# Nanobody variants against a DsrE family protein

Target, a DsrE family protein from Sporomusaceae: MAVTESAMAKEGLGKMEKLKALLHINDPGKWRTVVANAKNLLEDVGAEQLELEIVVNATAVNIFDATDQEGNQVMRRLFLEAIRDLAQQDVKIVACRNSLKANAVHEDGVPDFVNIVPVAITRLVVRQTEGYAYVKP

Starting nanobody (both chains numbered sequentially, with no antibody scheme): EVQLVESGGGLVQPGGSLRLSCAASGGTSSTRNIGWFRQAPGKEREFVAAIDSDGSMVAYADSVKGRFTISADNSKNTAYLQMNSLKPEDTAVYYCAKFNDNSLDDWGQGTLVTVSS

All structures and changes in binding were predicted computationally, and none was confirmed by measurement.

## CDR1, CDR2 and the surface around target Leu78

Predicted binding after Asn33Pro, Ile51Phe and Ser56Thr was reduced relative to the starting design, which remained the reference. In CDR1, Pro33 settled against target Met75, which Asn33 had only grazed. In CDR2, position 51 stayed marginal to target Leu78, and Thr56 kept the backbone hydrogen bond to target Lys39. These contacts did not explain the decline.

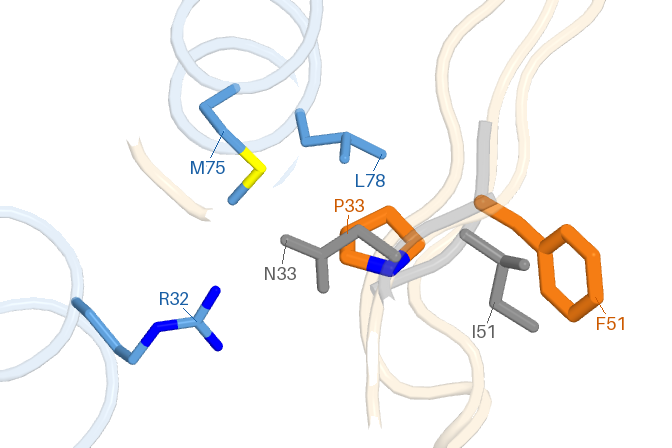
Asn33Pro and Ile51Phe near target Arg32, Met75 and Leu78, with old side chains gray, new ones orange and target residues blue. The close-ups each come from a single predicted structure, whose polar contacts are dashed; the text follows the consensus of the predictions, so the two can differ.

With Ala50Met, Met57Val and Asn100Leu, the binder was predicted to grip the target far worse, and no reliable complex emerged. In the reference, CDR2 Ala50 rested on target Leu78, and Met57 covered target Leu78, Phe79 and Ala82. CDR3 Asn100 only brushed target Met75. Methionine may have crowded position 50, or the shorter valine may have left the hydrophobic patch uncovered.

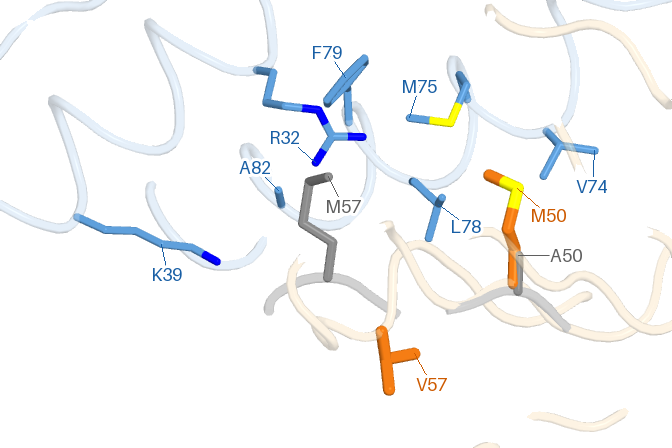
Met57Val and Ala50Met laid onto the reference pose, with target Arg32, Leu78, Phe79 and Ala82 among the residues drawn.

Due to Ala50Asp, Asp52Leu and Val58Leu, all in CDR2, the modelled interaction was severely undermined. The binder's placement became uncertain, so only the old contacts offered clues. Asp50 would put a charge against hydrophobic target Leu78, and Leu52 could not keep the salt bridge to target Arg32. Val58 had been peripheral.

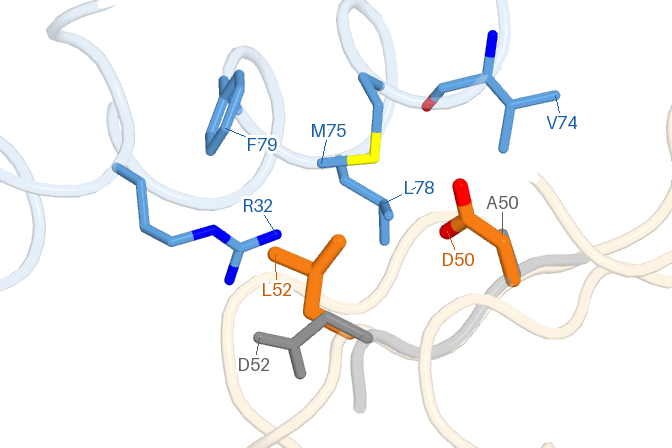
Asp52Leu and Ala50Asp laid onto the reference pose, near target Arg32, Met75 and Leu78.

## CDR3 and CDR2 around target Val74, Met75 and Arg32

Val58Ala, Asn102Ile and Ser103Val appeared to impair predicted binding greatly. Ala58 skimmed target Leu78 and Glu81 as valine had, while the new hydrophobic side chains in CDR3 made only glancing contact near target Asn72. Binder Asn33 gained packing on target Met75, but binder Met57 lost its hold on target Leu78. That loss, along with nonpolar groups left poorly buried, may have contributed.

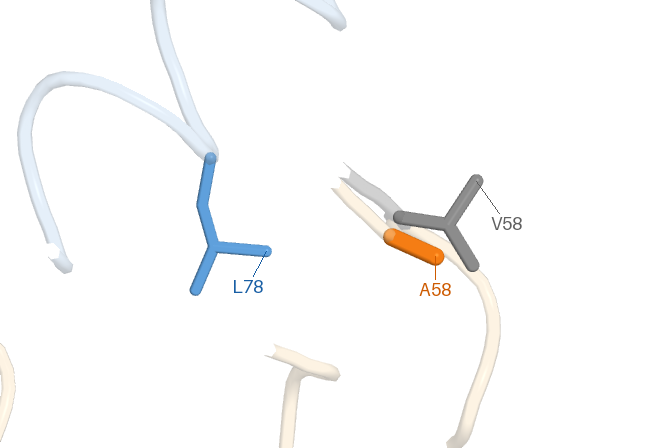
Val58Ala beside target Leu78.

Relative to the reference, the CDR3 variant Phe99Leu, Ser103Phe and Leu104Phe probably bound far worse, according to the prediction. It gave no dependable binding geometry. Phe99 had lain across target Val74, Met75 and Leu78, a surface that a smaller leucine might cover poorly. The added rings replaced residues with little or no target contact, and their share in the result was unknown.

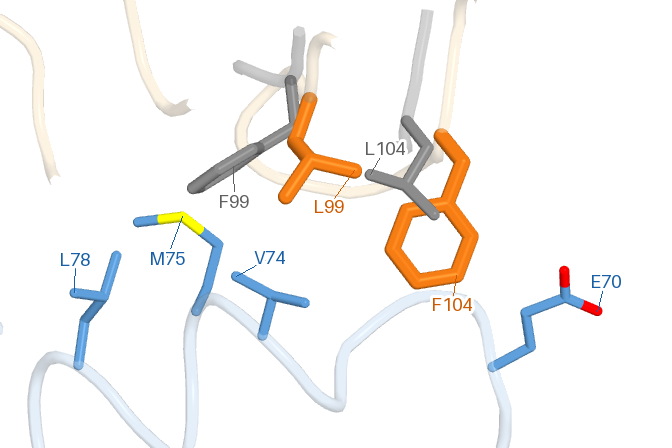
Phe99Leu and Leu104Phe with target Glu70, Val74, Met75 and Leu78.

In the presence of Ile51Met, Asp52Tyr and Ser56Asp, predicted binding appeared essentially unaffected, and the reference was kept. Tyr52 replaced the salt bridge to target Arg32 with a hydrogen bond and packed against target Arg32, Met75 and Leu78. Asp56 lost the backbone hydrogen bond to target Lys39, while Met51 remained marginal. Tyrosine's polar tip and broad ring plausibly made up for what was lost.

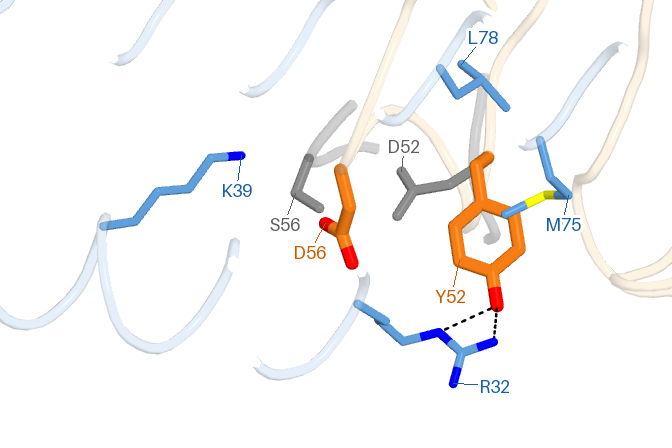
Asp52Tyr and Ser56Asp with target Arg32, Lys39, Met75 and Leu78.

After Asp52Glu, Ser56Leu, Ala59Asp and Leu104Trp, predicted binding was sharply reduced, with no trustworthy model of the complex. CDR2 Ala59 had fitted against target Arg77, Leu78 and Glu81, where aspartate risked both burial and repulsion from the glutamate. Glu52 kept its charge but may have been too long for the old pairing with target Arg32. The effects of the bulkier Leu56 and Trp104 could not be separated from these.

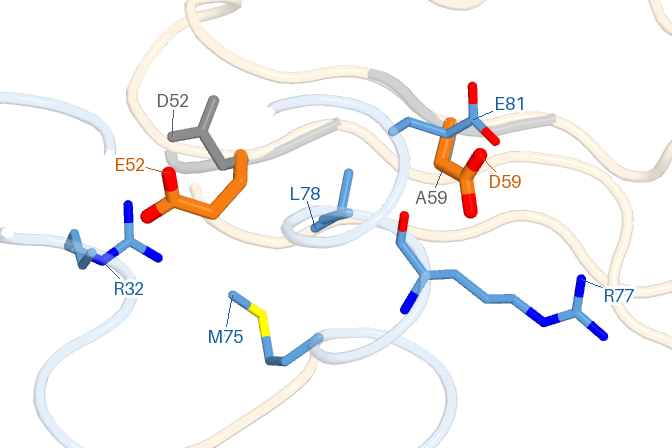
Ala59Asp and Asp52Glu laid onto the reference pose, near target Arg32, Arg77, Leu78 and Glu81.

With Ala50Val, Asp101Asn and Asn102Leu, the binder was expected to grip the target much worse. Val50 reached target Val74 as well as Leu78, Leu102 and binder Asn33 packed on target Met75, and binder Met57 reached target Val35. However, neutral Asn101 lost the CDR3 salt bridge to target Arg32, and binder Phe99 came away from target Leu78, perhaps displaced by the valine. The extra hydrophobic contact did not seem to repay those losses.

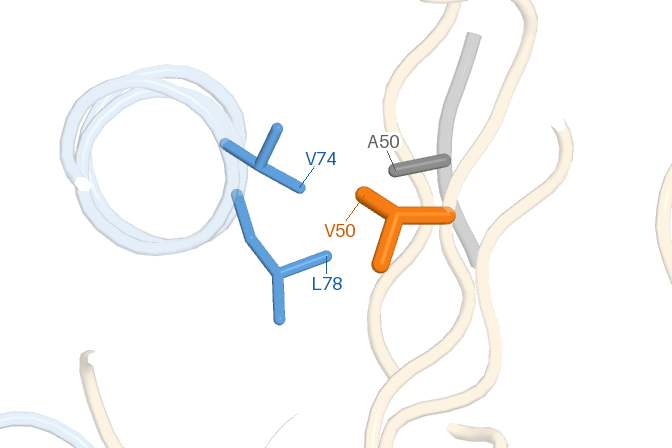
Ala50Val beside target Val74 and Leu78.

## The loops facing target Lys39, Phe79 and Asn72

Due to Ser56Gly, Met57Leu and Asn102Asp, the modelled interaction was reinforced, and this variant became the reference. Gly56 preserved the hydrogen bond to target Lys39, which needed only backbone. Leu57 packed on target Leu78 and Phe79 but no longer on Ala82, and Asp102 just brushed target Asn72. These contacts did not account for the gain. Glycine may have eased the CDR2 turn, or the less flexible leucine may have cost less to hold in place.

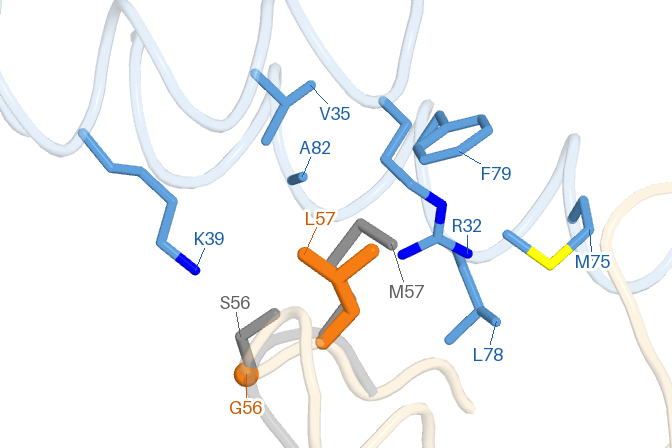
Met57Leu and Ser56Gly, with target Lys39, Leu78, Phe79 and Ala82 among the residues drawn.

Ala50Phe, Asp101Leu, Ser103Pro and Leu104Val appeared to impair predicted binding heavily, leaving the binder without a credible placement. Phe50 brought a large ring to where alanine had already met target Leu78, and Leu101 removed a charged partner of target Arg32. Positions 103 and 104 had made only faint contact, though proline could also have reshaped CDR3.

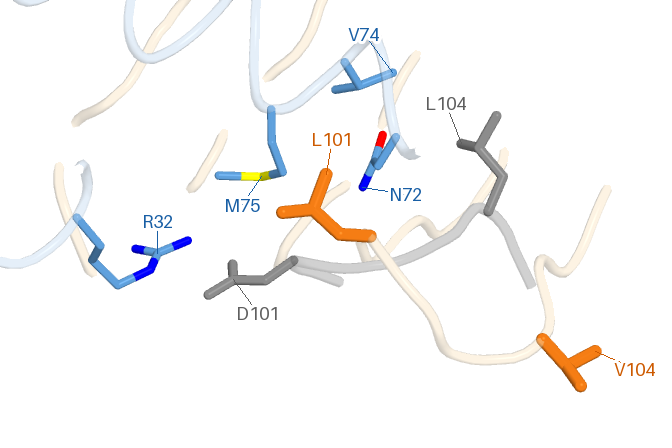
Asp101Leu and Leu104Val laid onto the reference pose, with target Arg32, Asn72, Val74 and Met75.

Relative to the reference, a variant with Gly55Asp, Asn100Asp and Leu104Ile probably bound about the same in the prediction, and it was not carried forward. CDR2 Asp55 added packing and a salt bridge with target Arg32 while keeping its backbone hydrogen bond to target Lys39. Ile104 sat more closely on target Val74. Position 100, however, lost the backbone hydrogen bond to target Asn72 that it made in the reference, so gains and losses may have cancelled.

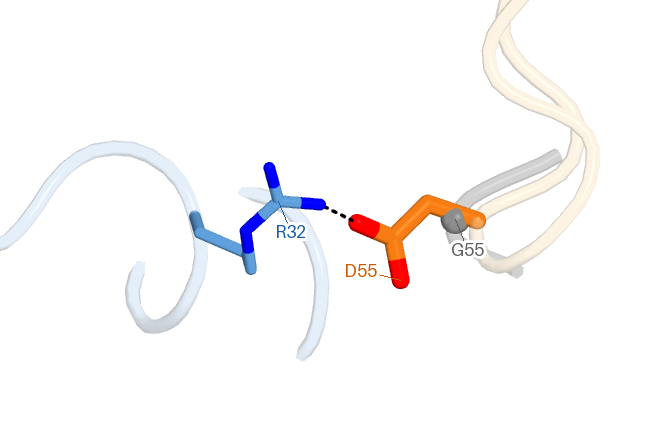
Gly55Asp beside target Arg32.

## The center of the interface and its polar rim

In the presence of Ile51Ser, Phe99Met and Ser103Gly, predicted binding appeared greatly diminished. Met99 retained target Val74 but gave up Met75 and Leu78, suggesting that a flexible chain could not fill the space as the flat ring had. Ser51 and Gly103 had little or no target contact, although losing isoleucine might have loosened the nanobody's own core.

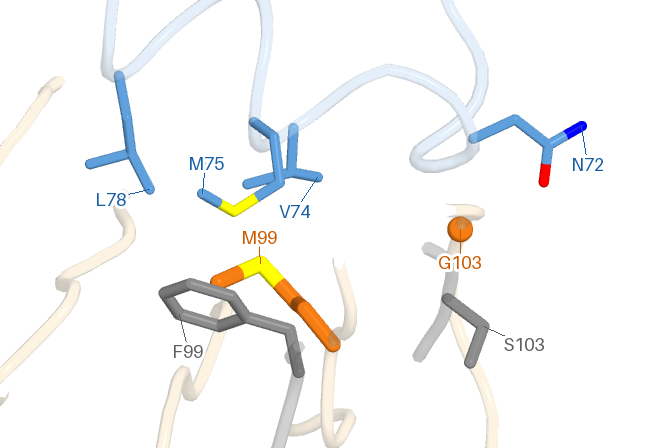
Phe99Met and Ser103Gly with target Asn72, Val74, Met75 and Leu78.

Predicted binding after the binder edits Arg32Asp, Phe99His and Ser103Gly was reduced, and the binder shifted on the target. Its own position 32, in CDR1, made no steady contact before or after. His99 left target Val74 and Leu78, kept Met75 and hydrogen-bonded to Asn72. Gly103 and binder Asp105 formed hydrogen bonds to the backbone of target Asn72 and Gln73, respectively. Meanwhile, binder Asp101 lost its salt bridge to target Arg32, and binder Ala59 left target Arg77. The new polar contacts seemed a poor trade.

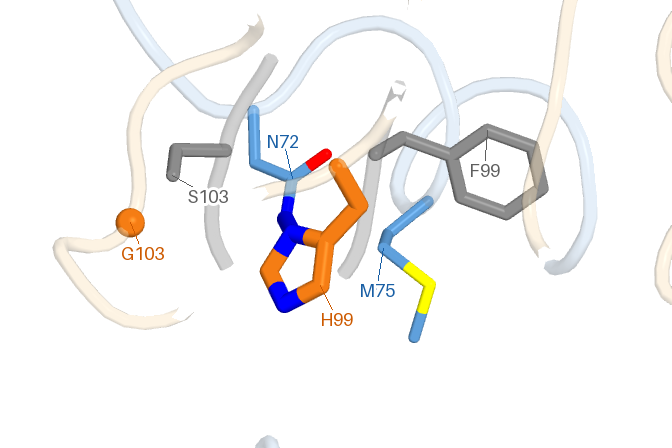
Phe99His and Ser103Gly near target Asn72 and Met75, with the old binder laid onto the new pose.

With Ile51Val, Asp52Lys and Asp101Trp, the binder was computed to grip the target far worse. Lys52 and Trp101 both packed on target Met75 and Phe79, with Lys52 also meeting Leu78, but neither kept its salt bridge to target Arg32. Binder Ala59 lost contact with target Glu81, and Val51 stayed clear of the target. Stripping the arginine of its acidic partners and putting a positive charge nearby probably outweighed the added packing.

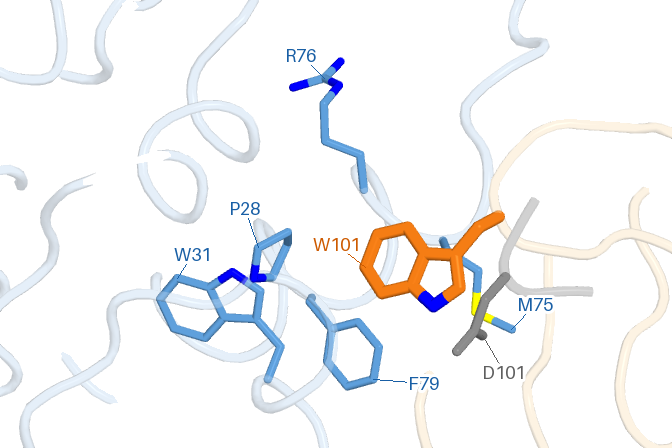
Asp101Trp near target Pro28, Trp31, Met75, Arg76 and Phe79, with the old binder laid onto the new pose.

Due to Gly55Asp, Val58Ile, Asn100Asp and Ser103Gly, the predicted interaction was reinforced, making this variant the reference. Asp55 again packed and formed a salt bridge with target Arg32 while holding target Lys39 through its backbone. This time Asp100 retained the backbone hydrogen bond to target Asn72, and Ile58 and Gly103 were peripheral. The same aspartates had brought no net gain alongside Leu104Ile, so any benefit from them seemed to depend on the surrounding residues.

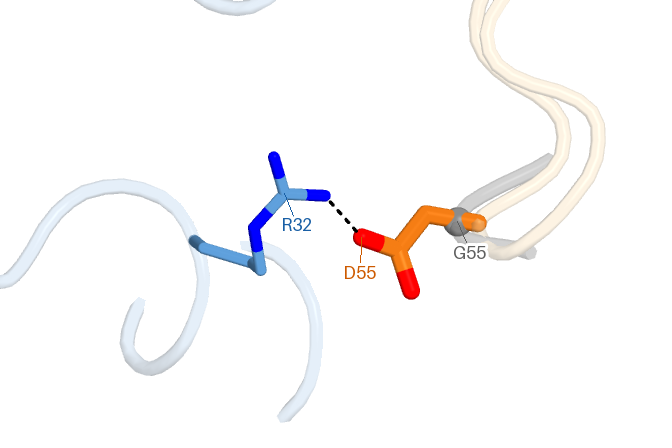
Gly55Asp and target Arg32.

Ala59His, Asp100Phe, Asp101Tyr and Leu104Trp appeared to impair predicted binding severely, and no convincing complex formed. In the reference, Ala59 lay against target Arg77 and Leu78, Asp100 and Asp101 made backbone hydrogen bonds to target Asn72, and Leu104 rested on target Val74. Rings at all these positions may have crowded the fit, and Tyr101 also gave up the charge that paired with target Arg32.

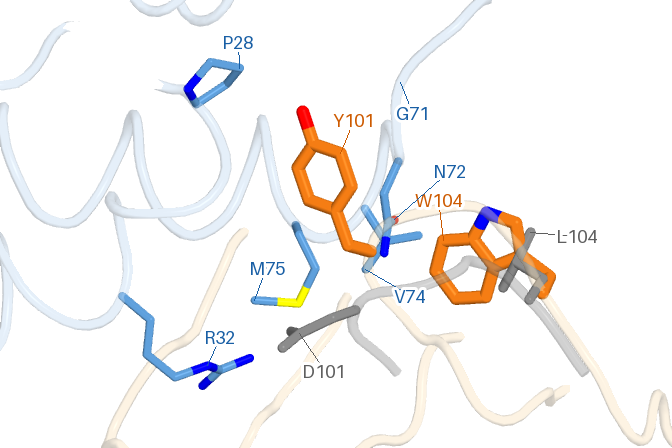
Asp101Tyr and Leu104Trp laid onto the reference pose, near target Arg32, Asn72, Val74 and Met75.

Relative to the reference, a binder with Arg32Lys, Asp52Leu, Asp55Gly and Ile58Thr probably bound worse, as modelled. Leu52 and Gly55 each lost a salt bridge to target Arg32, and the leucine made only light contact in return. Gly55 kept the backbone bond to target Lys39, but binder Leu57 slipped off target Leu78. Binder Lys32 stayed out of contact and Thr58 stayed marginal, leaving the lost charge pairing as the likeliest cause.

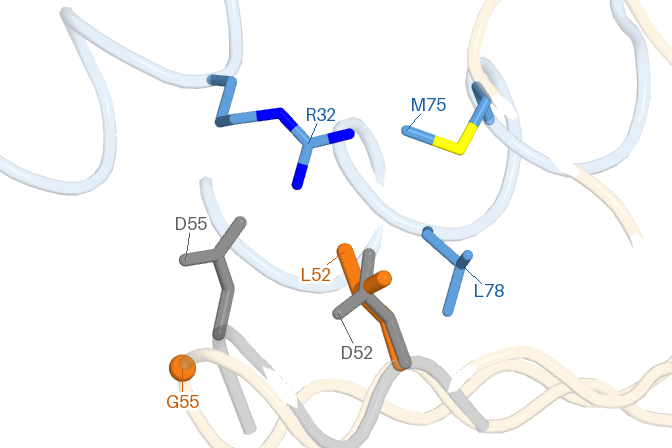
Asp52Leu and Asp55Gly with target Arg32, Met75 and Leu78.

In the presence of Ala50Pro, Ala59Gly, Phe99Tyr and Leu104Ile, predicted binding appeared strongly diminished, with no reliable arrangement on the target. Proline could have distorted the strand carrying position 50, and Gly59 removed the methyl group that had met target Arg77 and Leu78. Tyr99 would add a hydroxyl to the nonpolar contact with target Val74, Met75 and Leu78. Ile104 had been tolerated in an earlier variant and was a less likely cause.

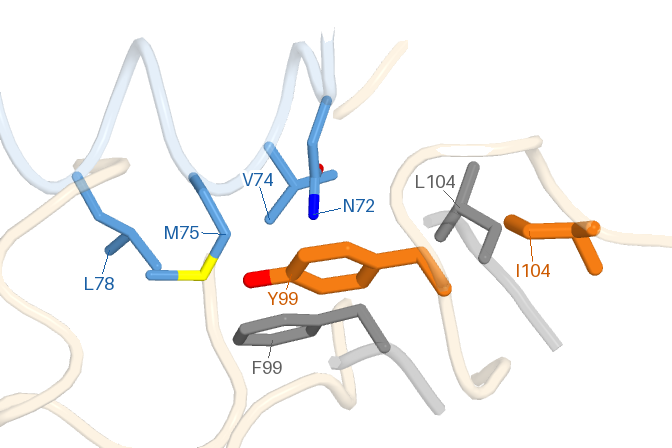
Phe99Tyr and Leu104Ile laid onto the reference pose, with target Asn72, Val74, Met75 and Leu78.

## The whole interface

The best design carried Gly55Asp, Ser56Gly, Met57Leu, Val58Ile, Asn100Asp, Asn102Asp and Ser103Gly. It was predicted to bind far better than the starting nanobody, with a confidently modelled interface.

Final sequence: EVQLVESGGGLVQPGGSLRLSCAASGGTSSTRNIGWFRQAPGKEREFVAAIDSDDGLIAYADSVKGRFTISADNSKNTAYLQMNSLKPEDTAVYYCAKFDDDGLDDWGQGTLVTVSS

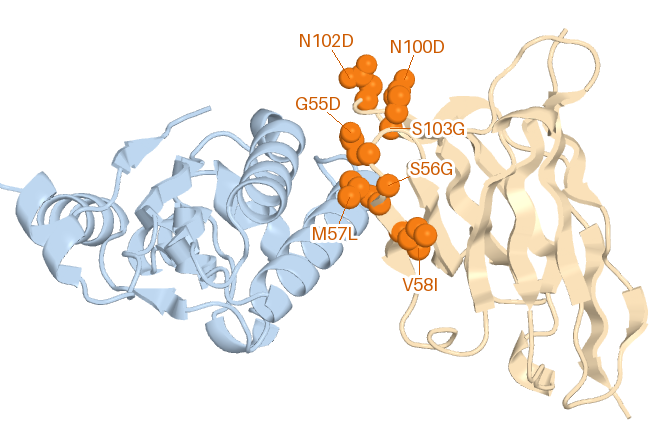
The final complex, with the target pale blue, the binder pale orange and side chains that differ from the start as orange spheres.

The predictions favored a close nonpolar fit over the target's helical patch of Val74, Met75, Leu78 and Phe79. That meant phenylalanine at binder position 99, leucine at 57, leucine or isoleucine at 104, and small alanines at 50 and 59. Framework Phe47 and Lys65 flanked this patch, packing on target Arg77 and pairing with target Glu81, respectively. Neither was varied, and Lys65 remained near the like-charged target Arg84.

Around target Arg32, the predictions favored aspartates at binder positions 52, 55 and 101, although tyrosine at 52 was tolerated in one combination. Target Lys39 and Asn72 were held through the binder's backbone, at position 55 and at positions 100 and 101, respectively. The favored loops had glycine at 56 and 103 and aspartate at 100 and 102.

Every variant that replaced binder Ala50, Ala59, Phe99 or Asp101 was predicted to bind worse, though edits always came in groups and no single one was isolated. The predictions argued against crowding the alanine sites, exchanging the Phe99 ring, adding hydrophobic bulk along CDR3, or trading the acidic partners of target Arg32 for nonpolar packing alone.